Engineer: The binder covers a patch of strands and an adjoining helix, largely hydrophobic with charged residues alongside, on Schizosaccharomyces N-alpha-acetyltransferase 38, a NatC auxiliary subunit.

Target: MENGEILLTSWLNRSVHIEIFDERKFIGKFLCTDREGAAILSNTTEYNKGFSRALGLVVIPGKHIKSFSVRA

Starting minibinder: GPEEEIEEIQEELEELFEEIEEEEDEEELRELFRRMRRLFRRLREAGEAAGLDAVIIPGDPRAQAAYPKKWQALPPEEQREIAADLAAIRRNQ

Predicted starting complex, target first:
């Protein structure tokens, strides 16, 4: 059984919510990952202490990820 | 240093996304996607070396949006390489 293949088909281009340990949050479309668990997002908005900014493409190393969720 | 490498990779990714947007041939797209994934890996490594918690690449949103549509046209074998990397994210959660 190829669990990674199932996860990709259910995650690609879906909105994901990522919080990193410095408490910033990123919401964007899931684009890709690597073997170290990095998340690559497109069309991404960063939320930091009540402020937001549009970023486009963001690479977030997995070791910095505090939480990761896929939105419907 | 790592900051200069990040700038170089950013330039390469911007060009690569434009190539992907214009390319229609499946075999060429496979190679472009492999190059893109290698660049993402290098970018993560360079960002970590620079002490960054997240690496941000500004760019043309239209060119960046072409990737998912063209990626979905690839044979399942190519999608499988990316799927294996997704399992690593799950293990880190």
């Amino acid at each position: 059984m190829e669990n990674g293949e199932i996860l990709l088909t259910s995650w690609l281009n879906r909105s994901v919510h990522i919080e990193i340990f410095d408490e910033r949050k990123f919401i964007g479309k899931f684009l890709c990952t690597d073997r170290e668990g990095a998340a690559i997002l497109s069309n991404t908005t960063e939320y930091n202490k009540g402020f937001s900014r549009a970023l486009g493409l963001v690479v977030i190393p997995g070791k910095h990820i505090k939480s990761f969720s896929v939105r419907a | 240093g790592p900051e200069e490498e990040i700038e170089e990779i950013q330039e390469e990714l911007e060009e690569l996304f434009e190539e992907i947007e214009e390319e229609e041939d499946e075999e060429e797209l496979r190679e472009l996607f492999r190059r893109m994934r290698r660049l993402f890996r290098r970018l993560r490594e360079a960002g970590e070396a620079a002490g960054l918690d997240a690496v941000i690449i500004p760019g043309d949103p239209r060119a960046q949006a072409a990737y998912p549509k063209k990626w979905q046209a690839l044979p399942p074998e190519e999608q499988r390489e990316i799927a294996a990397d997704l399992a690593a994210i799950r293990r880190n959660q």

Analyst: All structures and binding effects here are computed predictions, with no experimental measurements behind them.

Engineer: The first candidate edits the binder with Val55Phe, Trp71Leu and Asp85Leu. Val55 pairs backbones with target Val59, Trp71 touches target Leu8 and Leu12, and Asp85 salt-bridges target Arg35. What happens?

Analyst: It ranks worse than the start. No reliable pose emerges, so contacts cannot explain why.

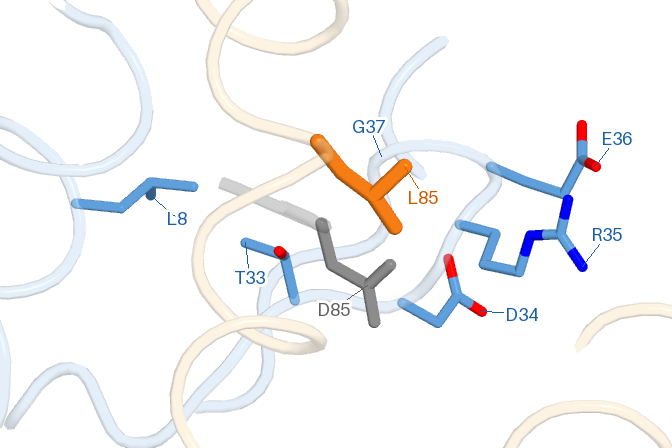
Asp85Leu, with the old side chain gray, the new one orange, and target residues, including Asp34 and Arg35, blue. These views use one predicted model apiece and draw its polar contacts as dashes; the text goes by what most predictions agree on, which may be fewer bonds.

Engineer: What about Arg44Asn, Gln72Ser and Ile89Ala? Arg44 salt-bridges target Asp34, Gln72 meets target Leu12, and Ile89 rests against target Trp11 and Phe30.

Analyst: Together they are predicted to be harmful, leaving the pose uncertain. Shorter side chains may sacrifice both charge pairing and packing.

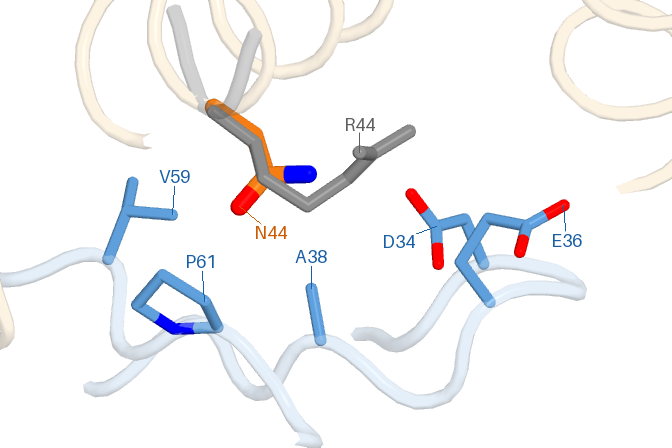
Arg44Asn near target Asp34, Glu36 and Pro61.

Engineer: And Tyr67Met, Pro68Leu and Ile82Val? In helix 3, Tyr67 hydrogen-bonds to target Leu31's backbone and Pro68 touches target Asn13 and Leu31. In helix 4, Ile82 meets target Leu8.

Analyst: This ranks better and becomes the best design so far. Leu68 contacts target Leu31 and Ser42, Met67 grazes target Leu57, and Val82 has no stable partner. Binder Trp71 moves onto target Leu31, so helix 3 may settle more comfortably.

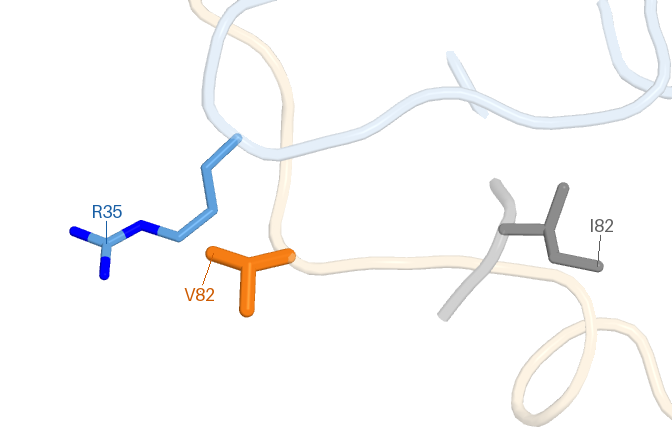
Ile82Val near target Arg35, with the old binder overlaid on the new pose.

Engineer: Building on that, Arg44Tyr and Leu52Ile? Arg44 in helix 2 pairs with target Asp34, while loop residue Leu52 brushes target Pro61 and His64.

Analyst: It scores far below, without a dependable pose. Tyrosine's inability to replace the positive charge may contribute.

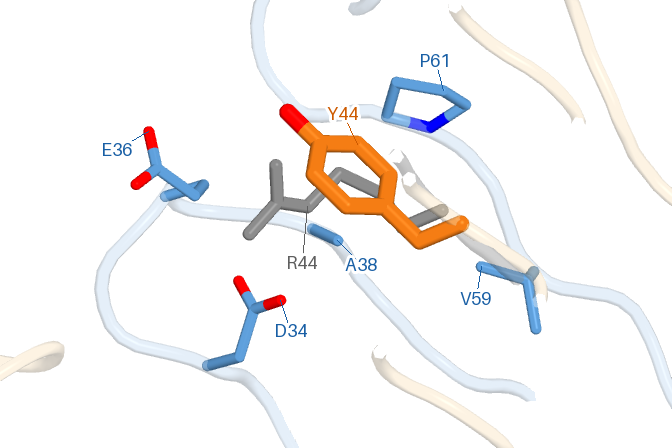
Arg44Tyr beside target Asp34, Glu36 and Val59.

Engineer: Suppose Arg44Asn replaces that same bridging arginine, and Val82Tyr an unengaged valine?

Analyst: The modelled interface deteriorates. Asn44 still touches target Ala38, Val59 and Pro61, and Tyr82 skims target Cys32 and Thr33. Neither seems to compensate for the lost salt bridge.

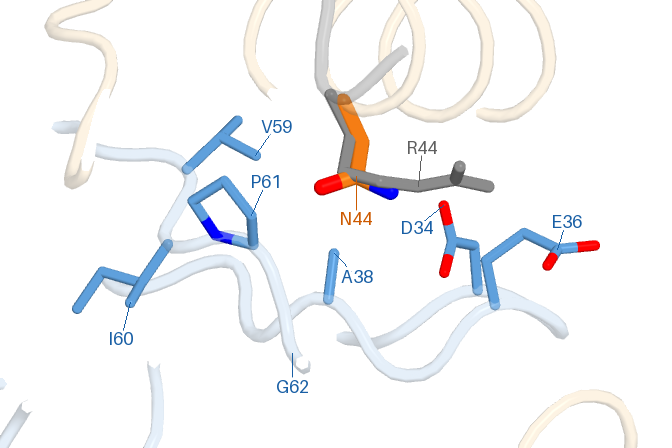
Arg44Asn with target Asp34, Ala38, Val59 and Pro61.

Engineer: How about Glu26Pro and Ala54Val? Glu26 in helix 2 has no lasting contact, and loop residue Ala54 touches target Phe26.

Analyst: The modelled interface improves, and both are kept. Val54 reaches target Ile60 as well as Phe26, while Pro26 stays unengaged. The branched side chain plausibly fills this hydrophobic spot better, though its effect is not isolated.

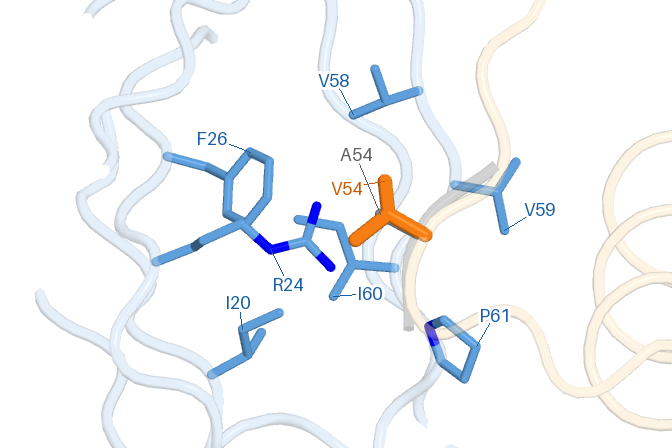
Ala54Val beside target Phe26 and Ile60.

Engineer: Glu45Asp, Gln64Arg and Arg80Asn? Glu45 has no regular partner, Gln64 lies against target Leu57, and Arg80 brushes target Thr9 and Leu12.

Analyst: They are predicted to be harmless, but are not adopted. Asp45 stays free, Arg64 keeps target Leu57, and Asn80 touches target Leu12 and hydrogen-bonds to target Thr33's backbone. Added contacts need not bring a gain.

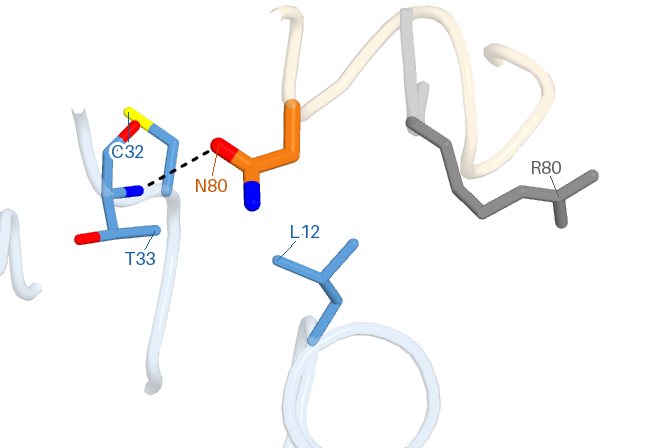
Arg80Asn near target Leu12 and Thr33, with the old binder overlaid on the new pose.

Engineer: What of Phe40Val and Leu52Asp? Phe40 in helix 2 sits on target Leu31, Cys32, Ile40 and Leu57, while Leu52 grazes target His64.

Analyst: The pair is computed to be strongly unfavorable. Val40 reaches only target Ile40 and Val59, and Asp52 still grazes His64. Valine is probably too small to cover the ring's hydrophobic patch, although the added charge could also matter.

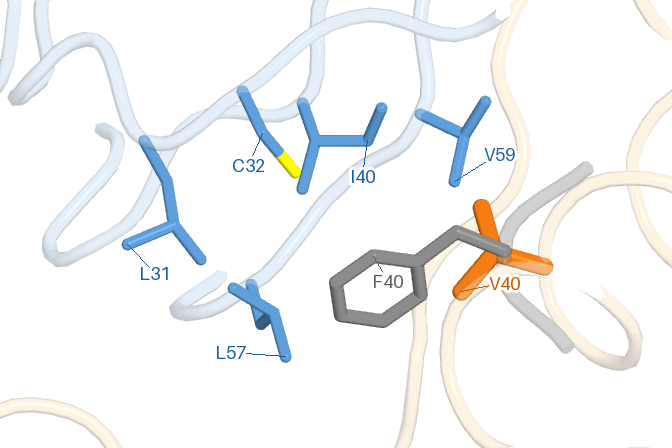
Phe40Val among target Leu31, Cys32, Ile40 and Leu57.

Engineer: And Arg41Leu with Leu52Met, where the originals lightly touch target Asp34 and His64, respectively?

Analyst: That ranks worse. Leu41 presses against target Asp34, and Met52 makes a backbone hydrogen bond to target His64. A greasy side chain may be a poor neighbor for the carboxylate.

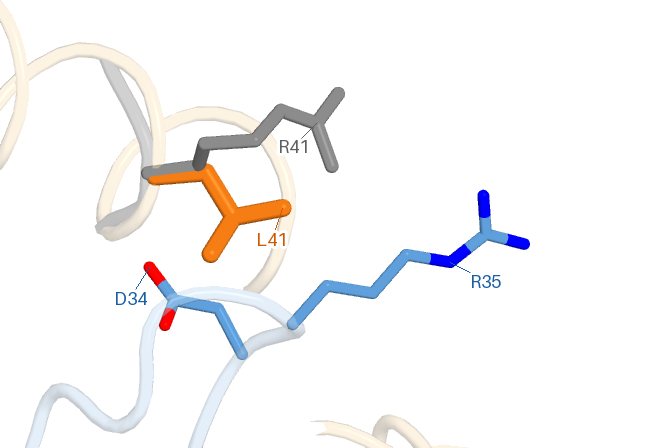
Arg41Leu near target Asp34 and Arg35.

Engineer: What does Glu48Arg do alone? This helix 2 glutamate lies against target Pro61 and Lys63.

Analyst: It is predicted to be very harmful, and the pose becomes unreliable. Repulsion between arginine and target Lys63 is a likely cause.

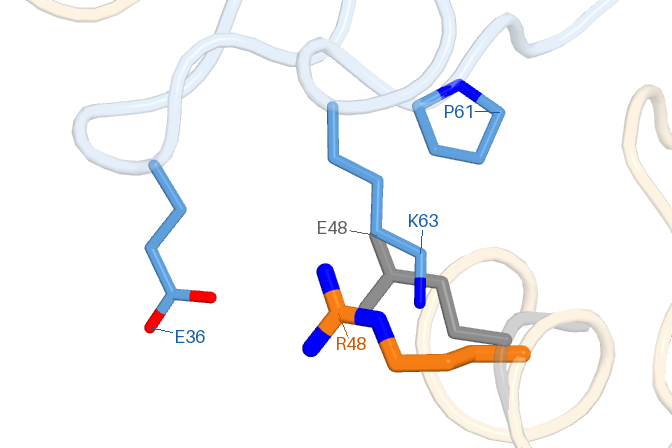
Glu48Arg with target Glu36, Pro61 and Lys63.

Engineer: Arg37Tyr, Asp85Trp and Arg91Leu? Arg37 skims target Thr33, Asp85 contacts target Thr33, Asp34 and Arg35, and Arg91 has no stable partner.

Analyst: This ranks far worse. The pose shifts, with Tyr37 engaging target Leu31 and Cys32 and Leu91 meeting target Arg35. Trp85 holds no contact, suggesting that its bulk does not fit the aspartate's polar site.

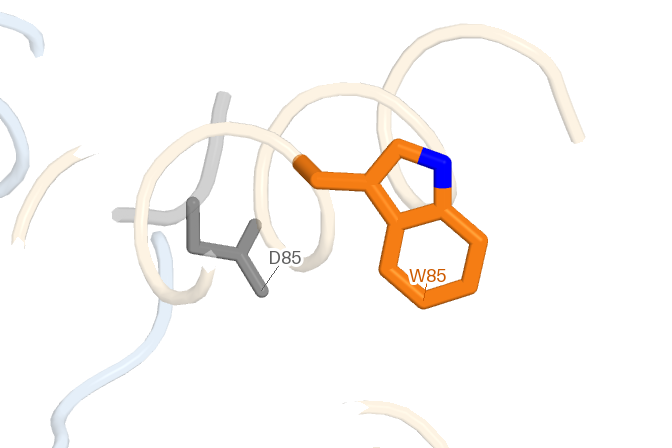
Asp85Trp, with the old binder overlaid on the new pose and no target residue close enough to draw.

Engineer: How do Gln64Asp and Ile89Leu fare? Gln64 currently touches target Leu57, and Ile89 target Gly37.

Analyst: They score below the best design so far. Asp64 hydrogen-bonds to target Ser42, and Leu89 adds target Phe30, Thr33 and Phe68. However, the binder moves and its Glu48 leaves target Pro61 and Lys63, which may outweigh those gains.

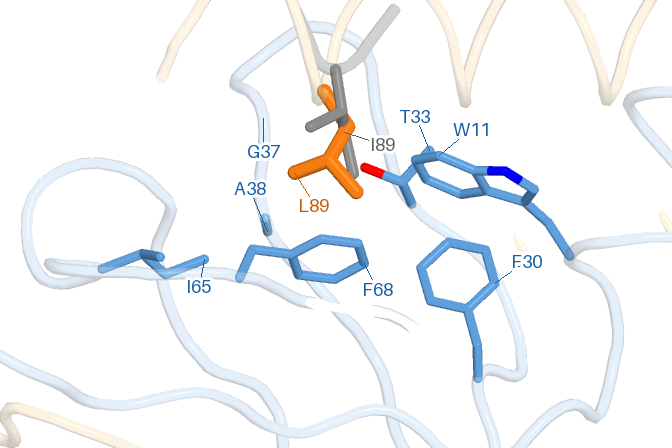
Ile89Leu among target Phe30, Thr33, Gly37 and Phe68.

Engineer: And Arg37Ala with Val54Ala? Arg37 brushes target Thr33, while Val54 rests on target Phe26 and Ile60.

Analyst: The modelled interface deteriorates sharply. In a shifted pose, Ala37 is unengaged and Ala54 loses target Ile60. That fits a role for valine's extra bulk, though either edit could be responsible.

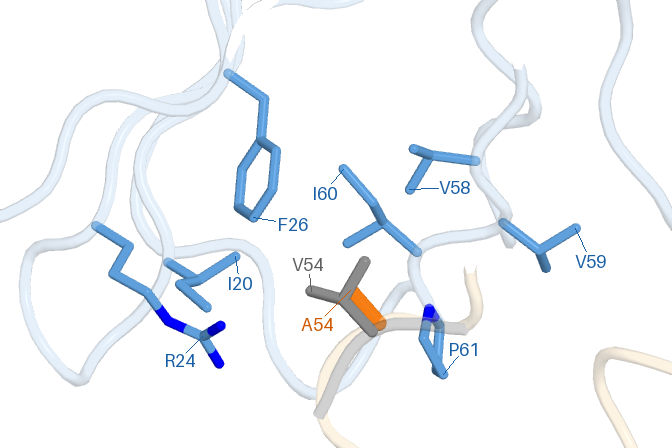
Val54Ala beside target Phe26 and Ile60.

Engineer: What about Lys70Gly, at a helix 3 position without lasting target contact?

Analyst: It is predicted to be helpful and is carried forward. Gly70 has no partner either, but the binder repositions: its Arg37 hydrogen-bonds to target Thr33's backbone, Leu43 meets target Val59, and Ala63 meets target Leu31, while some other contacts lapse. Glycine's flexibility may permit this, but the contacts do not settle the cause.

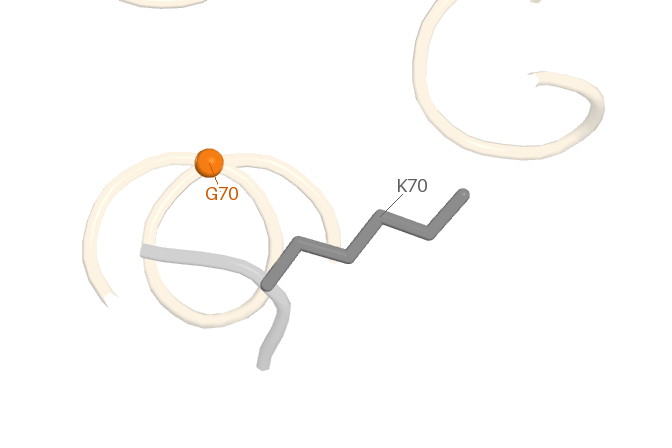
Lys70Gly, with the old binder overlaid on the new pose and no target residue close enough to draw.

Engineer: Ile20Val and Arg41Ser? Ile20 in helix 1 makes no consistent contact, and Arg41 grazes target Asp34.

Analyst: This scores above the best design so far and replaces it. Val20 stays unengaged, Ser41 hydrogen-bonds to target Asp34, and binder Glu48 gains a salt bridge with target Lys63. A small hydroxyl may suit the carboxylate better than leucine does, though neither is tried alone.

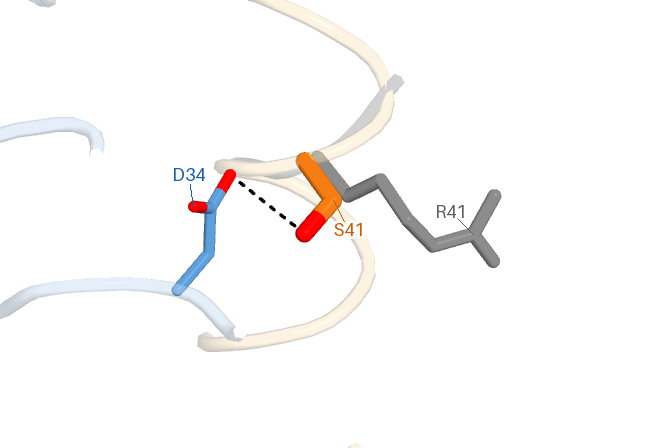
Arg41Ser beside target Asp34.

Engineer: What comes of Val55Ile and Trp71Phe? Val55 in the binder's strand pairs with target Val59, and Trp71 again touches target Leu8 and Leu12.

Analyst: It ranks about level, so neither is kept. Ile55 retains the backbone bond and adds packing against target Val59 and Pro61, while Phe71 keeps both leucines. These conservative swaps seem to do the same jobs.

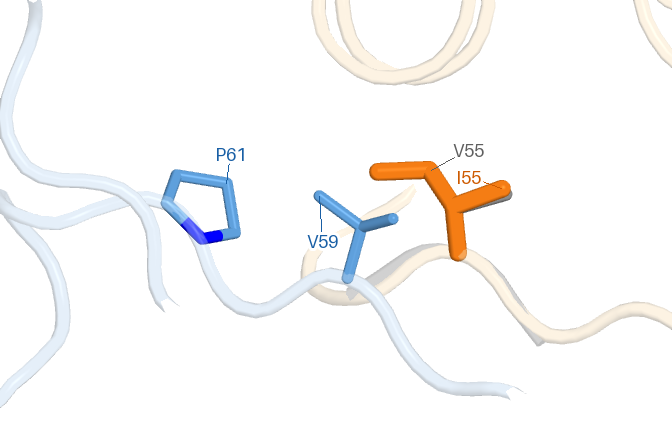
Val55Ile beside target Val59 and Pro61.

Engineer: Gly59Asp and Leu86Ile? Loop residue Gly59 skims target Gly56 and Leu57, and Leu86 in helix 4 contacts target Trp11, Phe30 and Thr33.

Analyst: They are computed to be neutral and are left out. Asp59 touches target Ser42 and Gly56 and hydrogen-bonds to target Asn43's backbone. Ile86 keeps leucine's partners and adds target Leu8, so either isomer appears to fit.

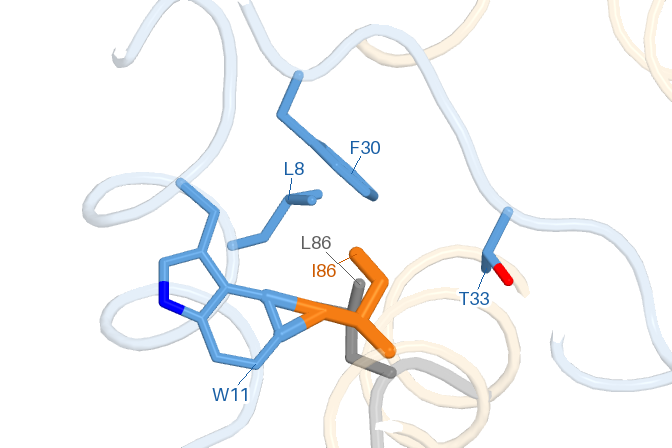
Leu86Ile among target Leu8, Trp11, Phe30 and Thr33.

Engineer: And Asp53Glu with Met67Leu? Loop residue Asp53 salt-bridges target Arg24 but sits near the like-charged target Asp22. Met67 touches target Leu31 and Cys32.

Analyst: The ranking hardly moves, and neither is retained. Leu67 keeps methionine's contacts. Glu53, still near target Asp22, trades the salt bridge for a backbone hydrogen bond to target His64, perhaps an even exchange.

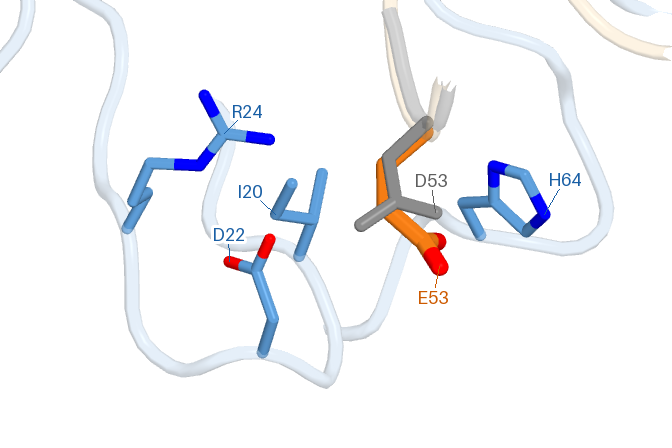
Asp53Glu near target Asp22, Arg24 and His64.

Engineer: What about Asp53Ala with Trp71Phe, given the aspartate's charged neighbors and the tryptophan's contacts with target Leu8 and Leu12?

Analyst: They are predicted to be harmless, and the best design so far stands. Ala53 only brushes its neighbors, and Phe71 keeps target Leu8. Losing attraction and repulsion together may cancel out.

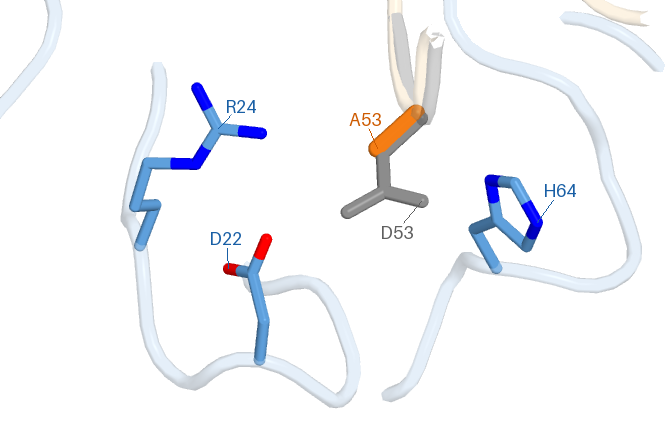
Asp53Ala near target Asp22, Arg24 and His64.

Engineer: Which design is best overall?

Analyst: The one carrying Ile20Val, Glu26Pro, Arg41Ser, Ala54Val, Tyr67Met, Pro68Leu, Lys70Gly and Ile82Val. It ranks far better than the start, with a confidently predicted interface.

Its sequence: GPEEEIEEIQEELEELFEEVEEEEDPEELRELFRRMRRLFSRLREAGEAAGLDVVIIPGDPRAQAAMLKGWQALPPEEQREVAADLAAIRRNQ

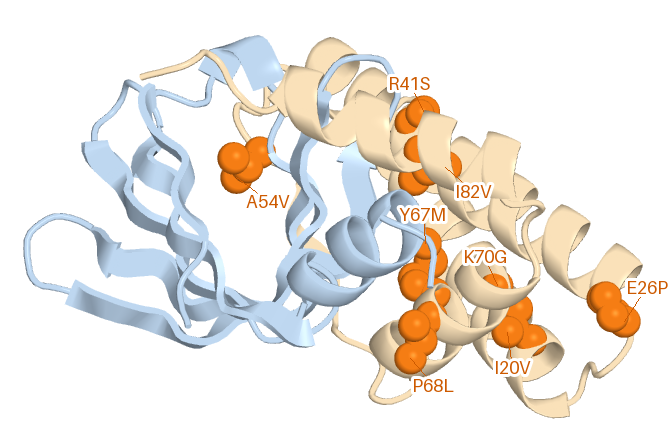
The final complex, target pale blue and binder pale orange, with side chains that differ from the start as orange spheres.

Engineer: So what does this target want from a binder?

Analyst: The predictions favor a hydrophobic center, with binder Phe40 covering target Leu31, Cys32, Ile40 and Leu57, and binder Val54 against target Phe26 and Ile60. Binder Val55 and Ile57 pair backbones with target Val59 and Leu57. Nonpolar side chains at binder positions 67, 71, 86 and 89 extend the packing, and the first three tolerate conservative swaps.

At the edge, they favor matched polarity: binder Arg44 and Ser41 facing target Asp34, Glu48 facing target Lys63, and Asp85 beside target Arg35.

The clearest thing to avoid is arginine at binder position 48. Candidates that replace Arg44, shrink Phe40 or Val54, or make Asp85 hydrophobic also rank worse, though those lessons come from combined edits.